The target is a DUF4174 domain-containing protein from Ferruginibacter sp.

Target sequence: MNQMIFFSTMIVCLSGIVSSDTDKRQLLLFTQNKDTGLAEKQLAIWTEAQAEMQERDLTITVIAGNELLYKKYKVDSQTDFTVILLGKDGIEKLRTQNLLTANKLFALIDAMPMRRQEMRKKEKNQ

Starting nanobody, numbered sequentially along the chain: DVQLQASGGGSVQAGGSLRLSCVASQNISNLNFMGWYRQVPGSQRERVALIFQQSMLYAGSVEGRFTISRDNAKNSIYLQMNNLKPEDSAVYYCRAYGGGDYWGQGTQVTVSS

Here is the predicted structure of the unmutated complex.
């Protein structure tokens, strides 16, 4: 049973065009069955910050045992735990084999040009 | 607080099947992840299966043989265990996380060859 999430290039395959843009930022959690509970700790951290995550348009995908995705993102299959952040443009913004705290995640996102534009738009709509 | 009650363990011959159940005292639709873990005396507890939103994660040793599922109407999760092997013998625990980290009582699974 595979926990597989496609980053949809399916529109591209049908028409020969790849779209990597999305209205969501993506957190990819790569984990192995031998990890010492890091996946659970990481999911708990993000769960406790769910409102702030939603406000930043974040989604979470857990990946295990999917050779295609490991190869696509160049994740070492011998590593127990890897977190990758993709921006709304589909470009990798962060990669770590350590727990990613909510504070570090939000600080990184809030410094991005697209995020700053989003925040300015919210200020104008006040 | 969420209270979890695990059941469904027992003794079975190799190749057999068991279905574990874990009933939560509160609505599980508010829980963020749930899972099954197992422990053999003298070893660390290991993850068997985890469900997070619509994603399921399995230990490599049980992939293809075990299936985790969730029934929100019954506030329950299940572990269907098929083609059981002696190395699957352990105490099985259910776990839930959502505003706290909750563990059920263990249920013993014994697989004889």
């Amino acid at each position: 049973m595979n926990q597989m999430i496609f980053f949809s290039t399916m529109i591209v395959c049908l028409s020969g065009i790849v779209s990597s843009d999305t209205d969501k930022r993506q957190l990819l959690l790569f984990t192995q069955n031998k990890d010492t509970g890091l996946a659970e700790k990481q999911l708990a951290i993000w769960t406790e910050a769910q409102a702030e995550m939603q406000e930043r348009d974040l989604t979470i995908t857990v990946i295990a045992g999917n050779e295609l995705l490991y190869k696509k993102y160049k994740v070492d299959s011998q590593t127990d735990f890897t977190v990758i952040l993709l921006g709304k443009d589909g470009i990798e913004k962060l990669r770590t084999q350590n727990l990613l705290t909510a504070n570090k995640l939000f600080a990184l996102i809030d410094a991005m040009p697209m995020r700053r534009q989003e925040m300015r738009k919210k200020e104008k709509n006040q | 607080d969420v209270q979890l009650q695990a059941s469904g363990g027992g003794s079975v011959q190799a190749g057999g099947s068991l279905r574990l159940s874990c009933v939560a005292s509160q609505n599980i639709s508010n829980l963020n992840f749930m899972g099954w873990y197992r422990q053999v005396p003298g070893s660390q507890r290991e993850r068997v299966a985890l469900i997070f939103q619509q994603s399921m994660l399995y230990a490599g040793s049980v992939e293809g043989r075990f299936t985790i599922s969730r029934d929100n109407a019954k506030n329950s999760i299940y572990l269907q265990m098929n083609n059981l092997k002696p190395e699957d013998s352990a105490v099985y625990y259910c776990r839930a996380y959502g505003g706290g980290d909750y563990w059920g009582q263990g249920t013993q699974v014994t697989v004889s060859s």

All structures and outcomes here reflect how a model predicts the interface, and none was measured in a laboratory.

## Threonine at 97

The first mutant changes Y to T at position 97, in the nanobody's CDR3. The tyrosine lies against the target's helical residues A44, T47 and E48 and hydrogen-bonds to E48.

The modelled interface deteriorates, so the starting design remains the current lead. Threonine holds no lasting contact and the binder shifts, probably because this short side chain cannot reach the helix.

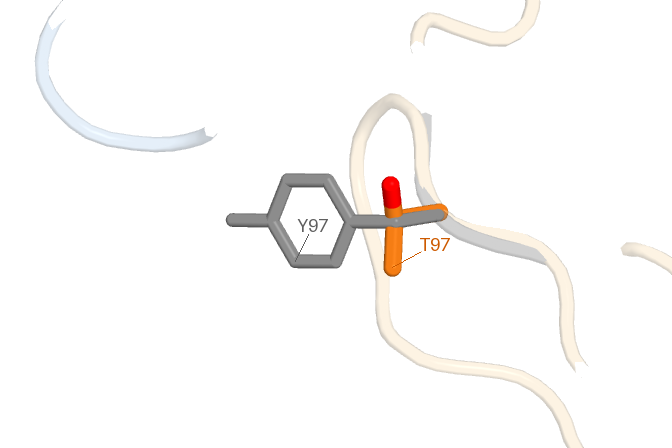
Y to T at position 97, with the old binder overlaid on the new pose and no target residue near enough to draw (close-ups show old side chains gray, new ones orange and target residues blue). Throughout, dashed lines are the polar contacts of just the one model drawn; the discussion ignores those that don't recur across predictions.

## Isoleucine at 57

In CDR2, L to I at position 57 reshapes a side chain that rests on target A64.

Computed binding holds level, and the lead stays. Isoleucine meets target V62 instead, apparently trading one small hydrophobic contact for another.

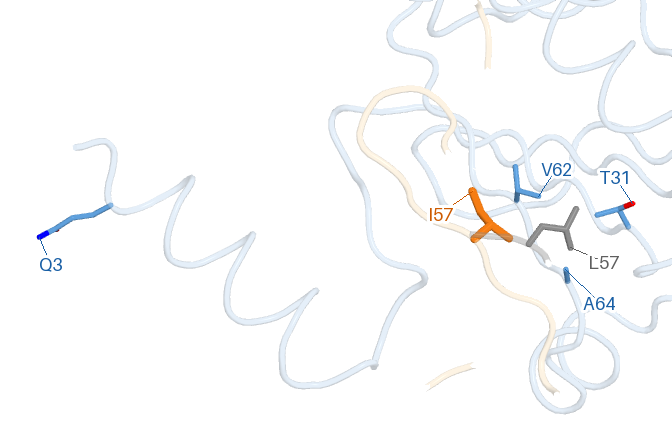
L to I at position 57, with target T31, V62 and A64.

## Arginine at 55

Next comes S to R at position 55, where the CDR2 serine only grazes target V62.

This mutant is predicted to bind more weakly and is dropped. Arginine hydrogen-bonds to target T59 and the backbone of target I60, and binder R47 gains a backbone bond to target N33. However, binder F33 loses target L43, suggesting that accommodating the long side chain costs useful hydrophobic packing.

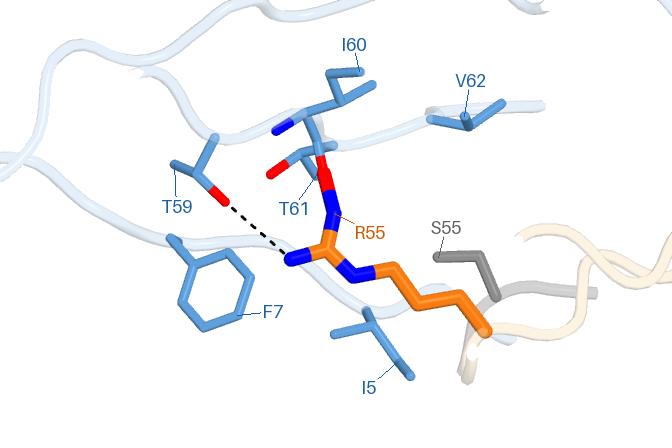
S to R at position 55, with target T59, I60, T61 and V62.

## Threonine at 55

S to T at position 55 adds a methyl group to the same serine beside target V62.

The ranking hardly moves, and serine stays. Threonine makes no consistent contact, so it seems to fit without contributing.

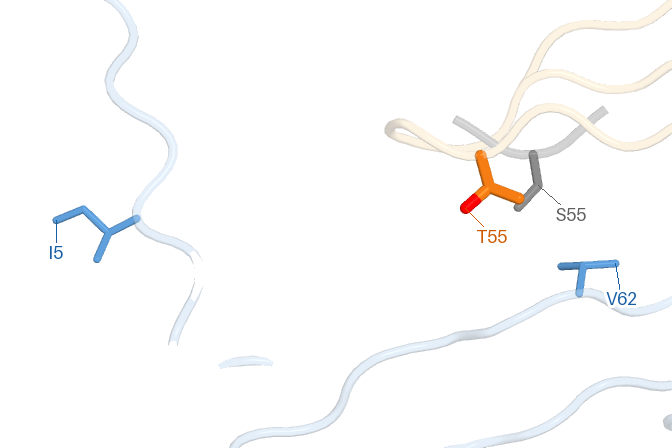
S to T at position 55, with target I5 and V62.

## Tyrosine at 32

In CDR1, N to Y at position 32 replaces an asparagine that touches target T47 and hydrogen-bonds to target Q50.

Predicted binding is about the same, leaving the lead in place. In a shifted pose, the ring lies along target T47 and E48. The added surface may offset the lost hydrogen bond, or that bond may be worth little.

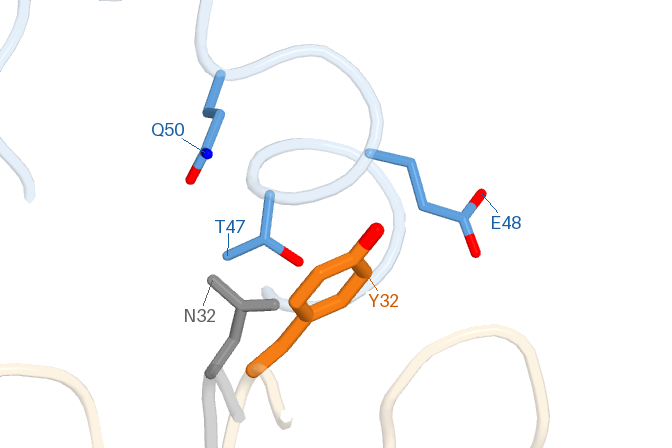
N to Y at position 32, with target T47, E48 and Q50.

## Glutamate at 54

Q to E at position 54 puts a negative charge on a CDR2 residue with no regular target contact.

The mutant ranks alongside the current lead and is not adopted. Glutamate also finds no partner, which likely explains the indifference.

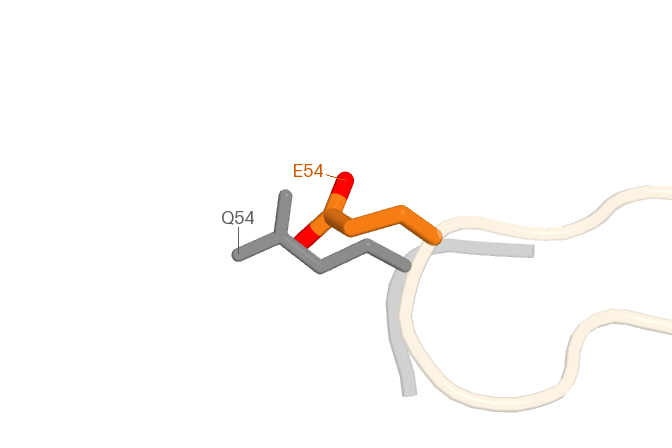
Q to E at position 54, with no target residue near enough to draw.

## Tryptophan at 97

Y to W at position 97 enlarges the ring that covers target A44, T47 and E48 and bonds to E48.

Computed binding goes down sharply, and tyrosine stays. The complex cannot be placed reliably, so the new contacts are unknown. With threonine also ranking lower, the site plausibly needs both tyrosine's shape and its hydroxyl.

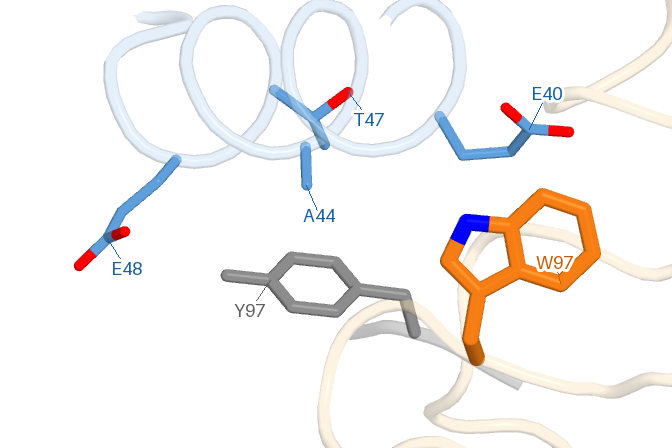
Y to W at position 97, with target E40, A44, T47 and E48.

## Leucine at 55

S to L at position 55 makes the residue skimming target V62 larger and hydrophobic.

The result is a poorer predicted binder, and it is set aside. Leucine reaches target I5 and the pose moves. Several contacts form, including binder L50 with target E40 and binder F52 with target T47, but binder N32, F33 and Y37 lose their packing against target T47, L43 and E40, respectively. As with arginine, a larger side chain here seems to unsettle the hold on the helix.

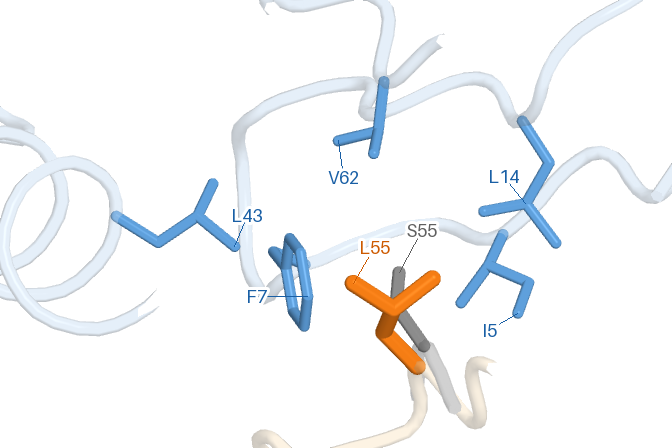
S to L at position 55, with target I5, L43 and V62.

## Threonine at 32

N to T at position 32 removes the amide that sits by target T47 and bonds to target Q50.

The modelled interface is about as good as before, so the lead is unchanged. Threonine keeps the T47 contact in a shifted pose. The bond to Q50 again looks dispensable.

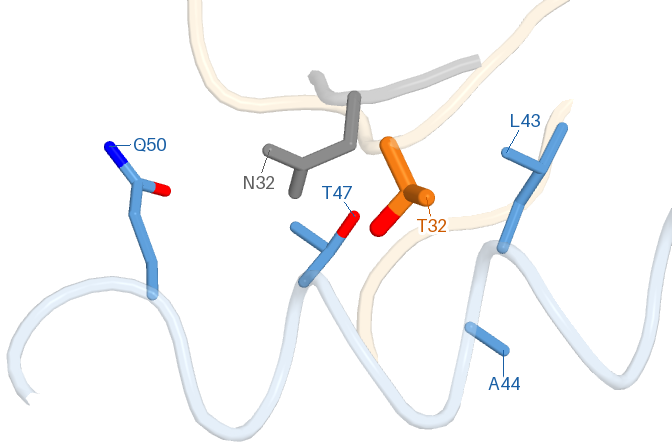
N to T at position 32, with target T47 and Q50.

## Glycine at 57

L to G at position 57 deletes the side chain leaning on target A64.

Computed binding stays roughly even, and leucine is retained. Glycine just brushes target V62 and A64, while binder L50 picks up V62 and binder Y37 stops packing against target E40. Position 57 appears to carry little of the interface.

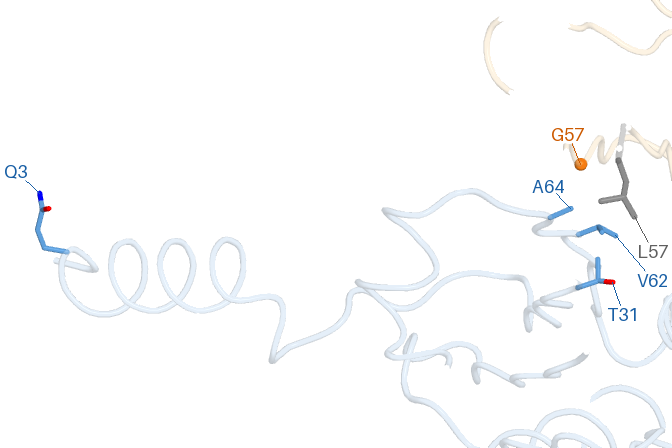
L to G at position 57, with target T31, V62 and A64.

## Asparagine at 95

In CDR3, R to N at position 95 shortens and neutralizes a residue lying against target E40.

The mutant ranks about level with the lead, which stays. Asparagine has no stable contact, binder Y37 loses its packing with E40, and binder F52 gains target T47. The arginine had no salt bridge to E40, which may be why its charge is expendable.

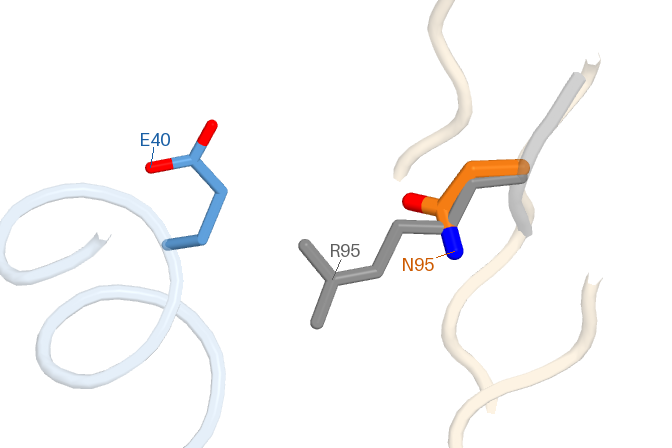
R to N at position 95, with target E40.

## Tyrosine at 33

F to Y at position 33 adds a hydroxyl to the CDR1 ring nestled among target E40, L43 and A44.

Predicted binding is essentially unchanged, and phenylalanine stays. Tyrosine keeps all three contacts and hydrogen-bonds to E40. The pose shifts, though, parting binder N32 from target T47 and binder R95 from E40, so gains and losses may cancel.

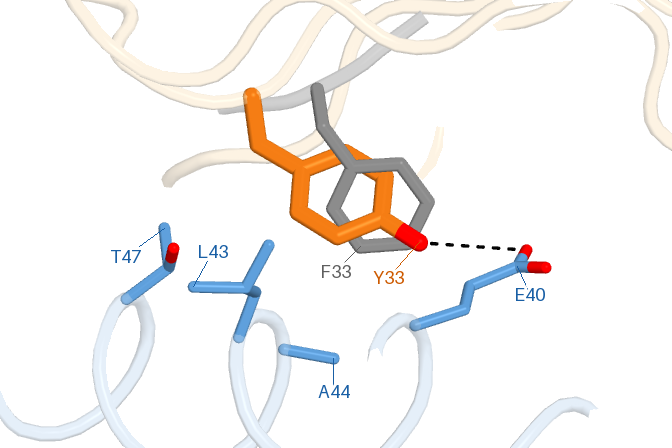
F to Y at position 33, with target E40, L43 and A44.

## Lysine at 59

A to K at position 59 lengthens a CDR2 residue in faint contact with target N33.

Computed binding shows no real difference, so the change is not kept. Lysine settles against that asparagine, but binder Y37 and R95 no longer press on target E40, perhaps offsetting the gain.

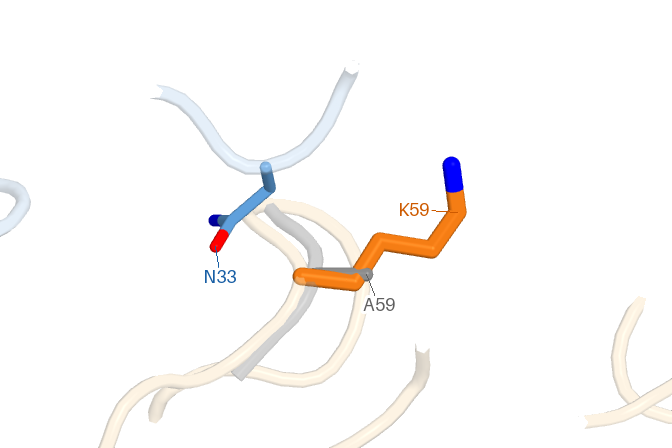
A to K at position 59, with target N33.

## Arginine at 50

L to R at position 50 replaces a CDR2 leucine that lightly touches target L43.

The mutant is a far poorer predicted binder and is discarded. No trustworthy pose emerges, so the cause is uncertain. A long, charged side chain may be hard to fit beside the hydrophobic L43.

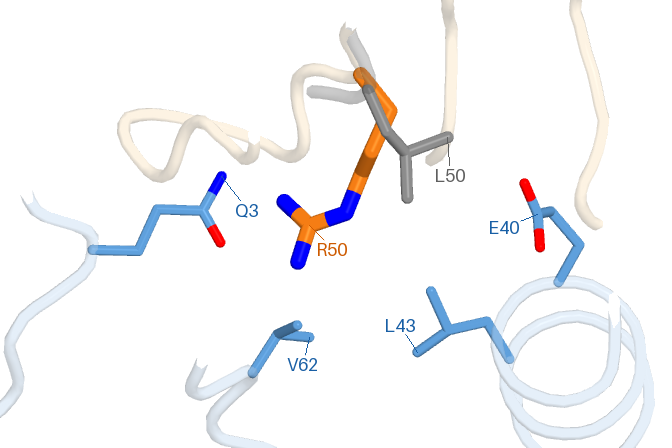
L to R at position 50, overlaid on the earlier design's pose, with target E40, L43 and V62.

## Glycine at 32

N to G at position 32 strips away the side chain that meets target T47 and Q50.

The modelled interface improves, and this mutant becomes the current lead. Glycine only skims T47, while binder L50 gains target E40 and binder R95 loses it. These contacts do not clearly explain the gain. Since tyrosine and threonine were neutral, glycine's backbone freedom or lack of bulk may let the binder seat better.

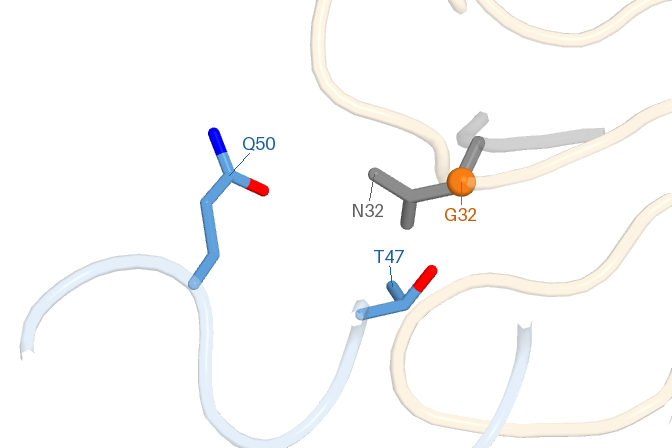
N to G at position 32, with target T47 and Q50.

## Asparagine at 55

The next change is S to N at position 55. In the current lead, with G32, the serine rests against target V62 and hydrogen-bonds to its backbone.

This mutant is predicted to bind more tightly and takes over as lead, carrying both changes. Asparagine bonds to the backbone of target I60 and V62 and contacts target T61 and V62, while binder F33 regains target A44. A compact amide can both donate and accept hydrogen bonds, which likely suits this strand edge better than arginine, threonine or leucine, although those were tried without G32.

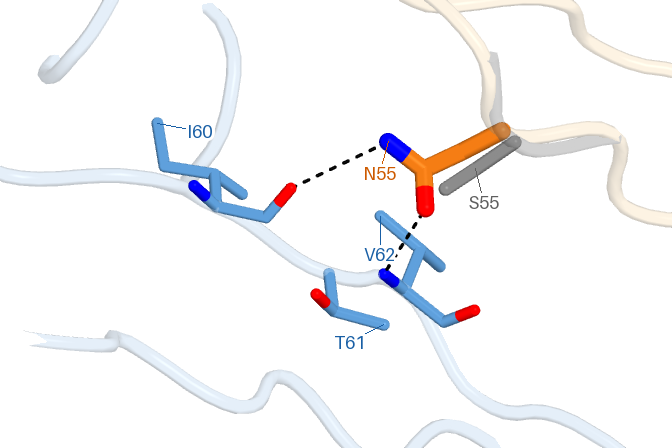
S to N at position 55, with target I60, T61 and V62.

## Tyrosine at 50

L to Y at position 50 replaces a leucine now tucked against target E40 and L43.

The modelled interface deteriorates severely, so leucine stays. Tyrosine contacts target L43 and V62, and the binder shifts. Binder R47 gains hydrogen bonds to target T31 and Q32, and binder R95 returns to E40. But binder F33 loses target A44, and binder N55 loses target T61 and its bond to V62. Together with arginine, this suggests little room for anything larger than leucine.

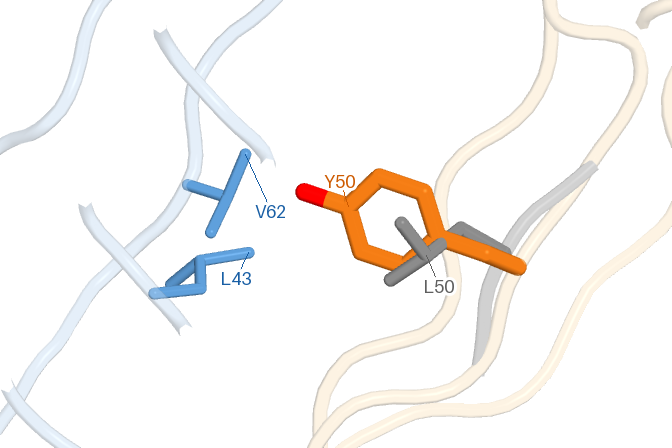
L to Y at position 50, with the old binder overlaid on the new pose beside target L43 and V62.

## Leucine at 56

M to L at position 56 alters a CDR2 residue with no persistent target contact.

The ranking is much the same, and methionine stays. Leucine does not engage the target either, so the position seems peripheral.

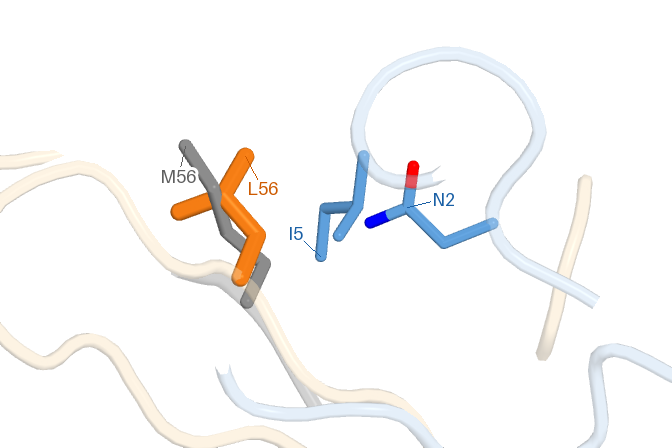
M to L at position 56, with target N2 and I5.

## What this target wants

The best design combines N to G at position 32 with S to N at position 55. It ranks far higher than the start, and its interface is predicted with confidence.

Final sequence: DVQLQASGGGSVQAGGSLRLSCVASQNISNLGFMGWYRQVPGSQRERVALIFQQNMLYAGSVEGRFTISRDNAKNSIYLQMNNLKPEDSAVYYCRAYGGGDYWGQGTQVTVSS

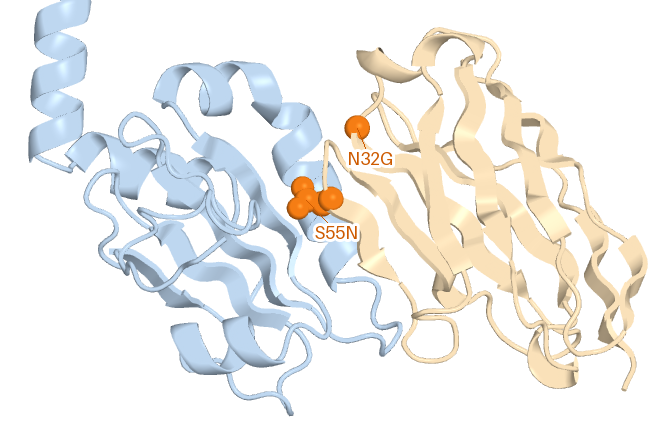
The whole final complex, with the target pale blue, the binder pale orange and the changed side chains as orange spheres.

The predictions favor aromatic and hydrophobic cover for the target's helix. Binder Y97 spans target A44, T47 and E48 and bonds to E48, while binder F33, or equally a tyrosine, covers target E40, L43 and A44. Binder L50 fits against target E40 and L43, and binder F52 bridges target L43 and I60. From the framework, Y37 offers target E40 a hydrogen bond and R47 a salt bridge, though neither these nor F52 was varied.

They also favor glycine at binder position 32 and, alongside it, asparagine at 55 to pair with the backbone of target I60 and V62. Binder positions 54, 56, 57, 59 and 95 tolerate the changes tried without benefit. The changes to avoid are arginine or tyrosine at 50, arginine or leucine at 55, and threonine or tryptophan at 97. In these models, a new contact is not enough if it disturbs the existing hold on the helix and strand.